Side-chain swaps in a minibinder against a Schlafen AlbA-2 domain-containing protein

The target is a Schlafen AlbA-2 domain-containing protein from Cytophagales.

Target sequence: MLSAKKDSEYISLLIMQPEGETLDFKQNISNSEKIAKTLVAFANTSGGKIVIGVSDRKEIIGIDEHEEVFMIERASEKYCQPPVPIYFELYLHENYNYDTEMTEEKYILVVNVPKSSQKHFLLNKKGDLTSYIRIDDRSIPE

Starting binder sequence: MKLTKIQQARVLFASFERSFALKAAIRDIEENGGSQKELQELKAELELVDDFILDFMKEQKIRGYSRLLKEAARRAQ

The two are predicted to dock like this:
Amino acid sequence: MLSAKKDSEYISLLIMQPEGETLDFKQNISNSEKIAKTLVAFANTSGGKIVIGVSDRKEIIGIDEHEEVFMIERASEKYCQPPVPIYFELYLHENYNYDTEMTEEKYILVVNVPKSSQKHFLLNKKGDLTSYIRIDDRSIPE
Amino acid sequence: MKLTKIQQARVLFASFERSFALKAAIRDIEENGGSQKELQELKAELELVDDFILDFMKEQKIRGYSRLLKEAARRAQ
């Protein structure tokens, strides 16, 4: 299983950046087919990172790493042809809550998608293949 | 049968563990060689386990099972 790293400086630097050609933020992954579009787009363009556990307001919400790894691996294996190579990094964010006087532990998953030498396609449930590329902060069919 | 949220979390935890173990076993055979019959059996089981996980999370509307298990452990102290 993944071992969590503590690197508050790195996480802060990531979160301070806007989404773009190589960076996407998600609170969690609810649909493997939907996120597969971004996996394909990153692999076909310049590579990128998906940072999971961060809200739209850039708040660290945290995730369950098993659930998110499962959803991402399924996205690549089931909805990408060929499957998109990925690797994961898990980070632990600690925050002291003065109201409860306890340290809150929240995990953030960084999904790394290297640029691929192969062209990747989204495979939908009908069996259709669609290529995606990353333009600005969007994953666009081509 | 009706499961509590904690029981649901334990079922999911065990199911994720099996899915990851199956993926590791499959990768080992693909990289290092082994029985094609065993490889096909592992892949078939993986599909069933993964389908169960998805259906279970959707039907029970459960996400964030780690937090549920951590809370149960704190309450047991």
């Amino acid at each position: 299983m993944l071992s969590a790293k503590k690197d508050s400086e790195y996480i802060s630097l990531l979160i301070m950046q806007p989404e773009g050609e190589t960076l996407d933020f998600k609170q969690n992954i609810s649909n493997s087919e939907k996120i597969a579009k971004t996996l394909v787009a990153f692999a076909n363009t310049s590579g990128g990172k998906i940072v999971i556990g961060v809200s739209d307001r850039k708040e660290i919400i945290g995730i369950d790493e098993h659930e998110e790894v499962f959803m991402i691996e399924r996205a690549s294996e089931k909805y990408c042809q060929p499957p998109v190579p990925i690797y994961f990094e898990l980070y632990l964010h600690e925050n002291y809550n003065y109201d409860t006087e306890m340290t809150e532990e929240k995990y953030i998953l960084v999904v790394n998608v290297p640029k691929s030498s192969q062209k990747h396609f989204l495979l939908n449930k009908k069996g259709d293949l669609t290529s995606y590329i990353r333009i600005d902060d969007r994953s666009i069919p081509e | 049968m009706k499961l509590t949220k904690i029981q649901q979390a334990r079922v999911l935890f065990a199911s994720f563990e099996r899915s990851f173990a199956l993926k590791a076993a499959i990768r080992d055979i693909e990289e290092n060689g082994g029985s094609q019959k065993e490889l096909q059996e592992l892949k078939a089981e993986l599909e069933l386990v993964d389908d169960f996980i998805l259906d279970f999370m959707k039907e029970q509307k459960i996400r964030g099972y780690s937090r549920l298990l951590k809370e149960a452990a704190r309450r047991a102290q």

Every structure and outcome here is computed rather than measured, with each effect judged by comparing predicted interfaces.

The first mutant makes two swaps in the binder's second helix, D to V at position 50 and M to L at position 57. Computed against the parent (the best design so far, here the starting one), the pair is strongly negative for binding. D50 and M57 both rest against F70 on a target helix, whereas the mutant has no reliable placement on the target. Valine and leucine suit an aromatic neighbour in principle, so shape or the loss of polarity may be the trouble. Neither swap can be blamed alone, and both are dropped.

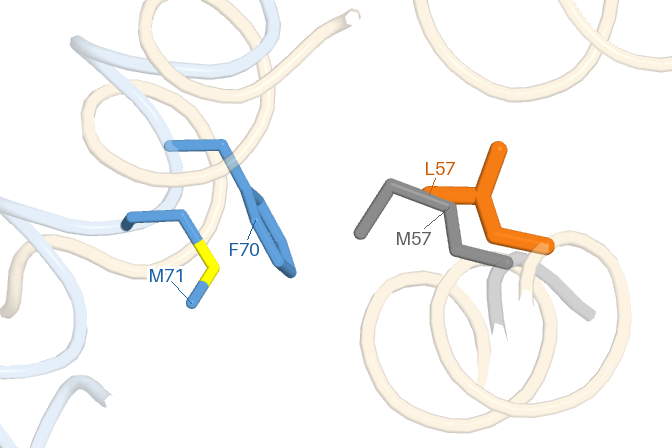
M to L at position 57, overlaid on the parent's pose, with the old side chain in gray, the new one in orange and target F70 and M71 in blue. The close-ups each come from a single predicted structure, whose polar contacts are dashed; a bond that most other predictions lack is treated as absent in the text.

Swapping E to M at position 17, in the first helix, is predicted to strengthen binding. The glutamate only grazes target H66, while methionine packs against it. A flexible, nonpolar chain probably covers the histidine ring without the cost of pulling a carboxylate out of water. This mutant becomes the parent.

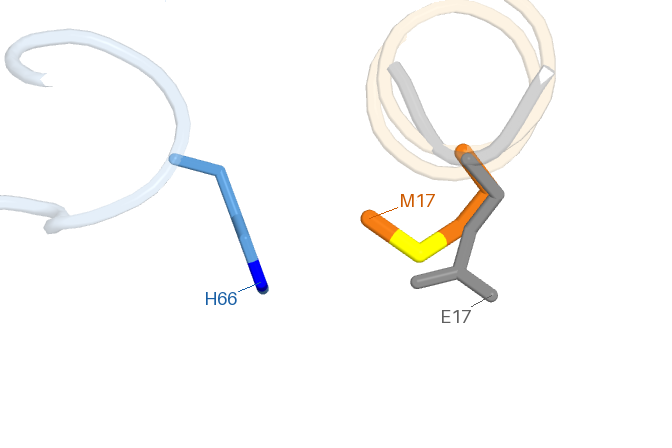
E to M at position 17, beside target H66.

With D to S at position 50, affinity is estimated to be close to the parent's. Serine lies against target F70 as aspartate does, although binder F20 and M57 lose touch with that ring. The negative charge seems dispensable when another small polar group takes its place. The parent keeps D50.

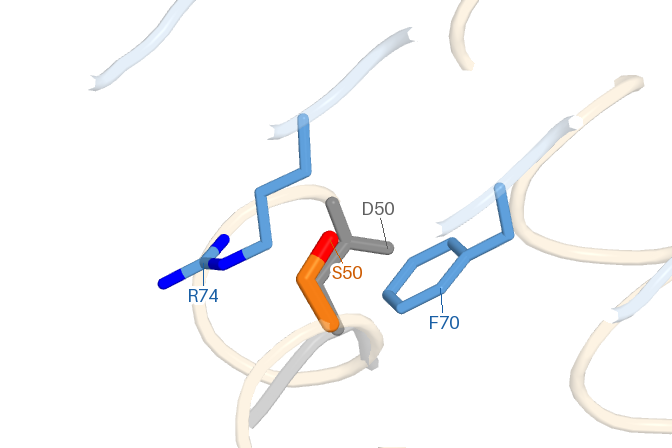
D to S at position 50, with target F70 and R74.

For E to Q at position 47, in the second helix, the predicted effect on binding is unfavorable. E47 forms a salt bridge with target K78, and glutamine reduces that to a hydrogen bond. Binder L54 also comes away from target M71. Glutamate and glutamine are nearly the same size, which points to the missing charge as the likely cost. E47 stays.

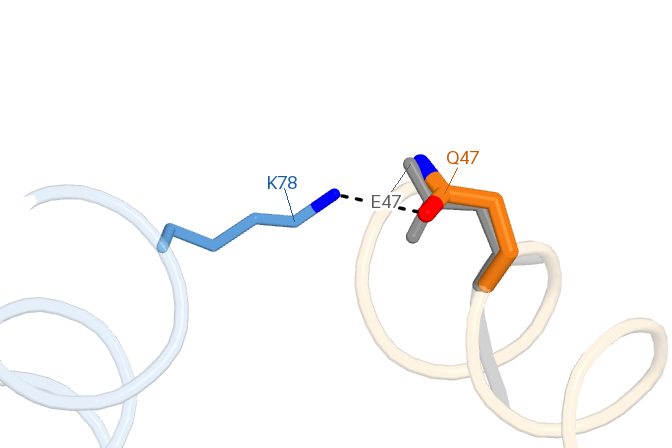
E to Q at position 47, with target K78.

Set against the parent, F to Y at position 13 comes out equivalent in modelled binding. Either ring, projecting from the first helix, makes only glancing contact with target H66. The added hydroxyl apparently finds nothing useful to do at this edge of the site, and the swap is not kept.

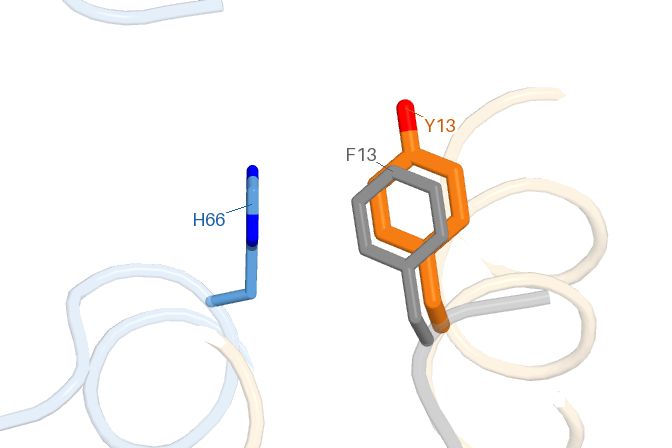
F to Y at position 13, near target H66.

The next mutant pairs S to T at position 66 with K to R at position 70, both in the third helix, and does essentially nothing to predicted binding. Threonine keeps both the backbone and side-chain hydrogen bonds that serine makes to target D64. Binder K70 only brushes target Y107, while arginine forms a salt bridge with target E65. Meanwhile binder L54 loses target M71, and binder Y65 loses its backbone hydrogen bond to target E67. The gain and the losses may cancel, and the parent is unchanged.

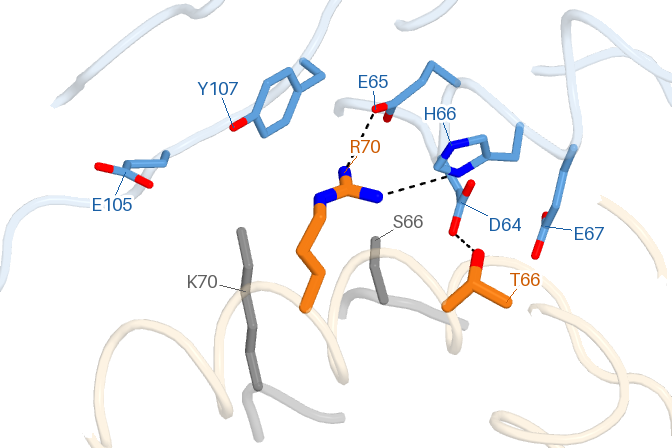
S to T at position 66 and K to R at position 70, with target residues including D64, E65, E67 and Y107.

Y to A at position 65, at the start of the third helix, computes as positive for binding. The tyrosine lies across target D64, H66 and E67, with a hydrogen bond to H66 and a backbone one to E67. Alanine shows only a backbone hydrogen bond to target D64. Binder M57 also leaves target F70, and binder R63 loses its hydrogen bond to the backbone of target I29. These contacts do not explain the gain, though a small, helix-friendly residue might let the backbone settle more comfortably. A65 joins M17 in the parent.

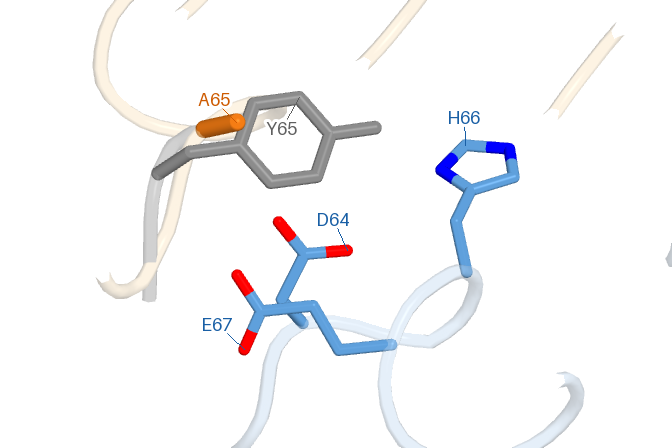
Y to A at position 65, with target D64, H66 and E67.

Swapping D to F at position 50 is expected to weaken binding sharply. Aspartate sits against target F70, but with phenylalanine the bound arrangement is too uncertain to read contacts from. Serine is tolerated here and valine belongs to a pair that fares badly, so the position seems to prefer something small and polar despite its aromatic neighbour. D50 remains.

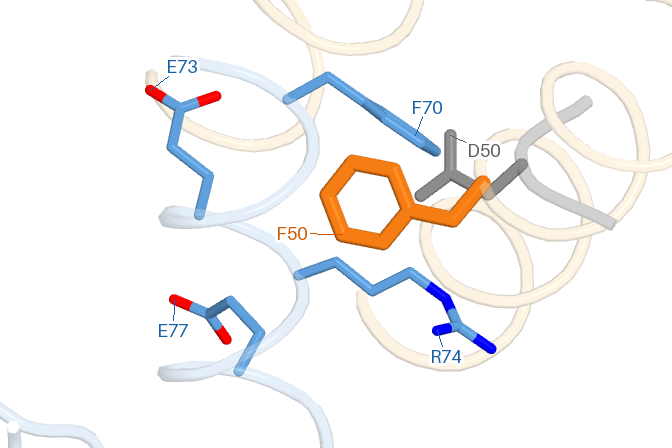
D to F at position 50, with target F70, E73, R74 and E77.

With R to Y at position 63, estimated affinity is far below the parent's. This residue sits in the loop between the second and third helices, and in the current parent it only skims target N28 and E67. Such light contact does not account for a mutant that cannot be placed with confidence. In the starting design, however, R63 forms salt bridges with target E67 and E68, so a positive charge near this acidic patch may matter. Arginine is retained.

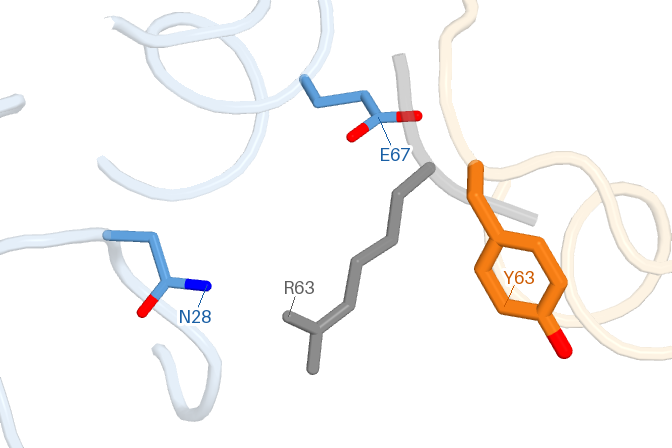
R to Y at position 63, with target N28 and E67.

For F to L at position 16 together with L to I at position 54, the prediction for binding is strongly favorable. On the first helix, L16 covers the same target residues as the phenylalanine: H66, E67 and F70. On the second, I54 keeps the leucine's contacts with target F70 and R74 and adds M71. Binder R63 regains its hydrogen bond to the backbone of target I29, while binder K70 loses a salt bridge it has with target E65 in the parent.

Both positions stay hydrophobic, so a better fit around target F70 is a plausible reason, though the share of each swap is unknown. Both are carried into the new parent.

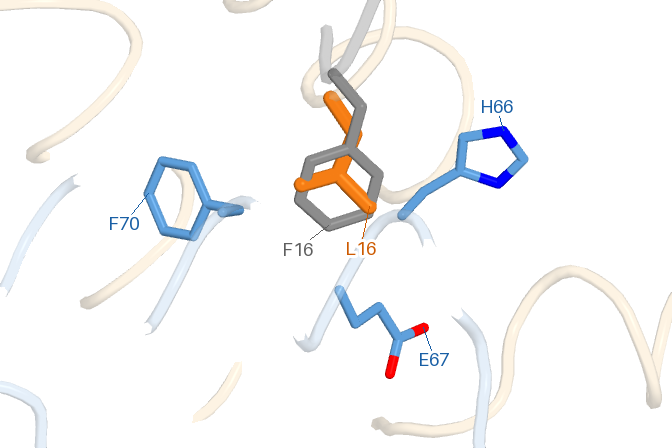
F to L at position 16, with target H66, E67 and F70.

Compared with that parent, R to K at position 63 is far worse in modelled binding. Arginine now lies along target E67, forms salt bridges with E67 and E68, and hydrogen bonds to the backbone of I29. The lysine mutant yields no trustworthy complex. Charge alone therefore looks insufficient: arginine's longer reach and flat guanidinium group can probably serve several partners at once in a way that lysine's amine cannot. The swap is discarded.

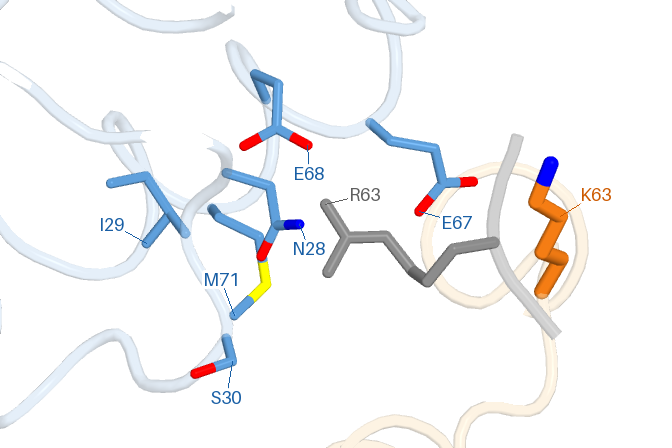
R to K at position 63, with target residues including I29, E67 and E68.

What I to A at position 53 and A to R at position 65 do together is greatly reduce predicted binding. A53 still touches target F70, with less side chain to offer than isoleucine, and binder S19 now meets that ring too. R65 hardly contacts target D64 and E67, where the parent's A65 makes backbone hydrogen bonds to both. Thinner packing, a displaced backbone or both could be responsible, and neither swap is kept.

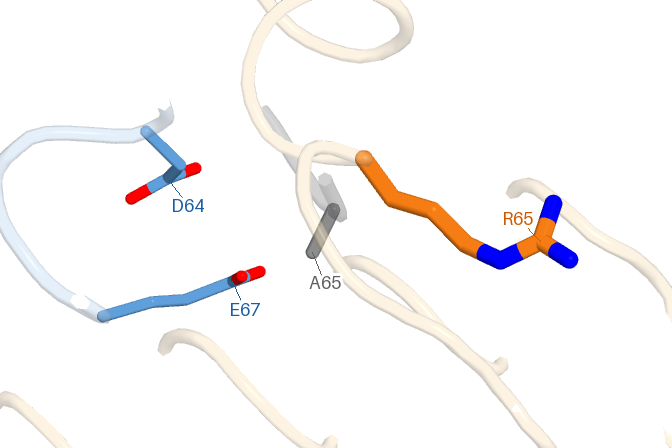
A to R at position 65, with target D64 and E67.

Computed against the parent, F to I at position 20 is strongly negative for binding. F20 reaches from the first helix across target H66, V69 and F70, and the mutant has no dependable docked position. Isoleucine is hydrophobic too, but it is shorter and branches next to the backbone, so it probably cannot span the surface that the ring covers. F20 stays.

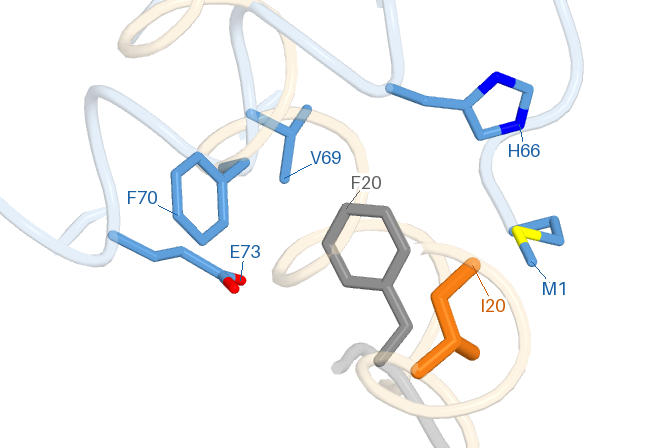
F to I at position 20, overlaid on the parent's pose, with target residues including H66, V69 and F70.

Swapping M to R at position 57 is predicted to weaken binding. In this parent the methionine leans on target E67, whereas arginine lies against target M71. Binder R63 then loses its hydrogen bond to target I29, along with its packing and salt bridge to E67. A second positive side chain may crowd or repel the one already serving this patch. The parent keeps M57.

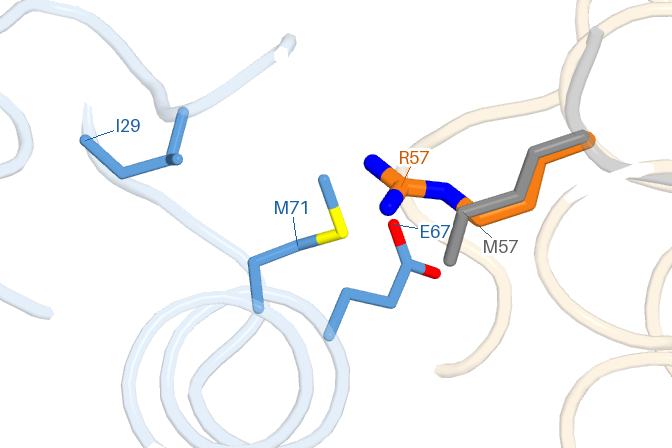
M to R at position 57, with target I29, E67 and M71.

With I to L at position 53 and R to M at position 67, affinity is estimated to be lower than the parent's. Leucine meets target F70 as isoleucine does, and binder position 67, on the third helix, has no consistent target contact in either form. The contacts leave the drop unexplained, and it could come from altered branching at 53 or lost charge at 67. Both swaps are left behind.

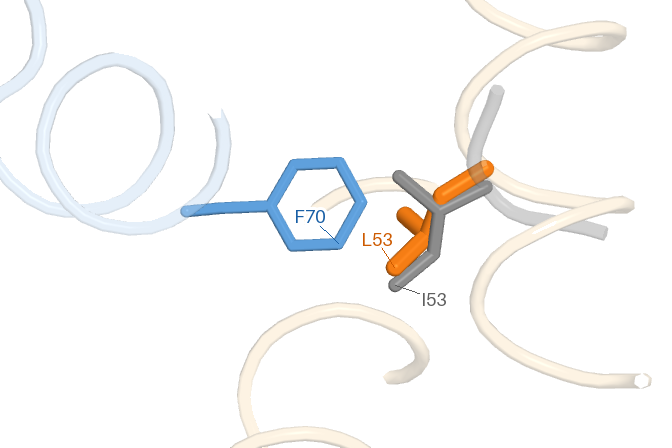
I to L at position 53, beside target F70.

For F to L at position 20, the computed verdict on binding is strongly unfavorable. The parent's ring contacts target H66, V69 and F70, while the mutant's place on the target is unresolved. Leucine lacks isoleucine's branch next to the backbone and still fares badly, which suggests that the size and flat face of the ring are what count. F20 is retained.

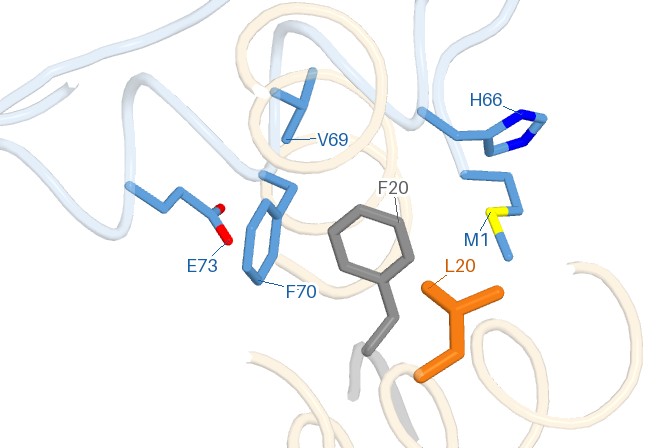
F to L at position 20, overlaid on the parent's pose, with target residues including H66, V69 and F70.

Next to the parent, F to Q at position 13 is about equivalent in predicted binding. A faint contact with target H66 gives way to a faint one with target D64, and binder A65 loses its backbone hydrogen bond to D64. Since neither tyrosine nor glutamine makes much difference, position 13 appears peripheral. The parent stays as it is.

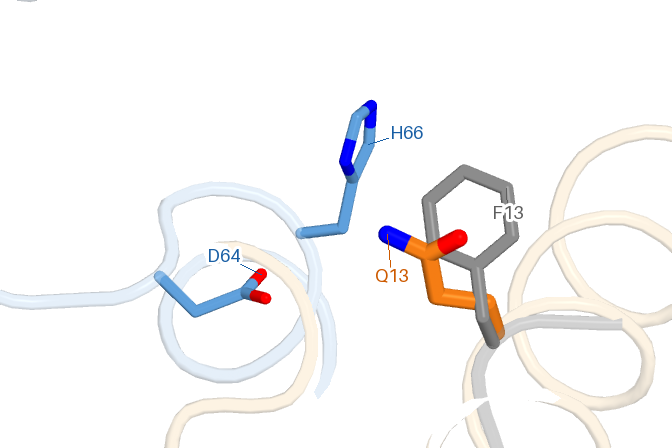
F to Q at position 13, with target D64 and H66.

The expected effect of I to D at position 54 is to reduce binding. Isoleucine nestles among target F70, M71 and R74. Aspartate keeps the R74 contact and adds a salt bridge to it, but gives up F70 and M71. The new charge pair probably does not repay the lost hydrophobic packing, and I54 is kept.

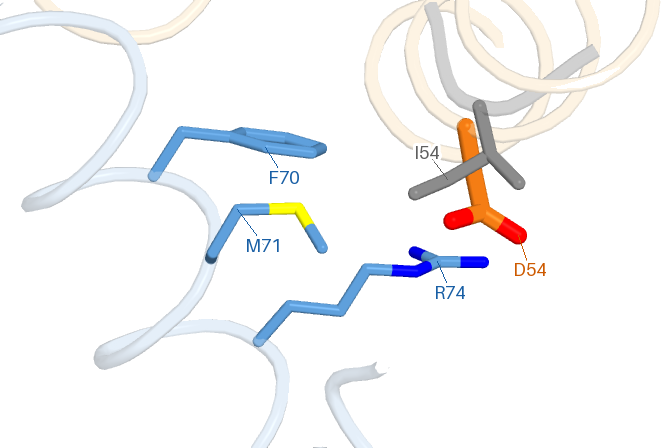
I to D at position 54, with target F70, M71 and R74.

The best design overall carries F to L at position 16, E to M at position 17, L to I at position 54 and Y to A at position 65. It is predicted to bind far better than the starting design, and its interface is modelled with confidence.

Final binder sequence: MKLTKIQQARVLFASLMRSFALKAAIRDIEENGGSQKELQELKAELELVDDFIIDFMKEQKIRGASRLLKEAARRAQ

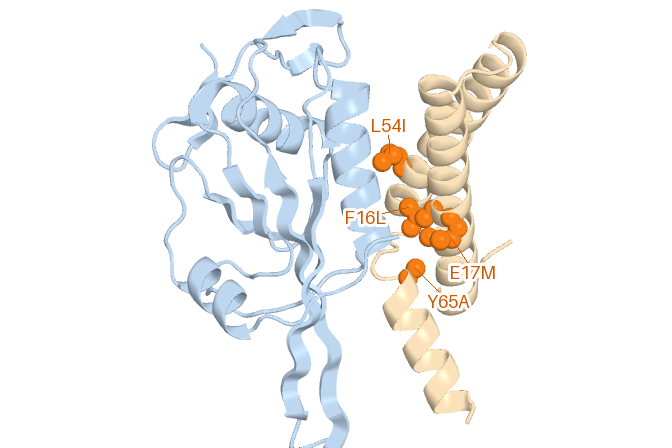
The whole final complex, with the target in pale blue, the binder in pale orange and the side chains that differ from the start as orange spheres.

The predictions favor a closely fitted, mostly hydrophobic surface against the target helix bearing H66, V69, F70 and M71. On the binder's first helix, that means phenylalanine at 20, where neither leucine nor isoleucine substitutes, and methionine at 17, which contacts target M1 and H66 in the final model. Leucine at 16 and isoleucine at 54 are favored as a pair. Binder I53 adds packing against target F70, though it is never changed alone, and position 50 does best with a small polar residue such as aspartate or serine.

Around that core, the predictions favor arginine specifically at binder position 63, facing target I29, E67 and E68. The backbone of binder G64, A65 and S66 hydrogen bonds to target D64 and E67, with alanine preferred over tyrosine at 65. Binder K23 and D51 form salt bridges with target E73 and R74 respectively, although no swap tests them. Glutamate is preferred over glutamine at 47, even though its bridge to target K78 is not among the final contacts, and position 13 is permissive.

The changes the predictions argue against are a bulky hydrophobe at 50, a second arginine at 57, an acid in place of the packing at 54, and the replacement of F20 or R63, even by a residue that looks conservative.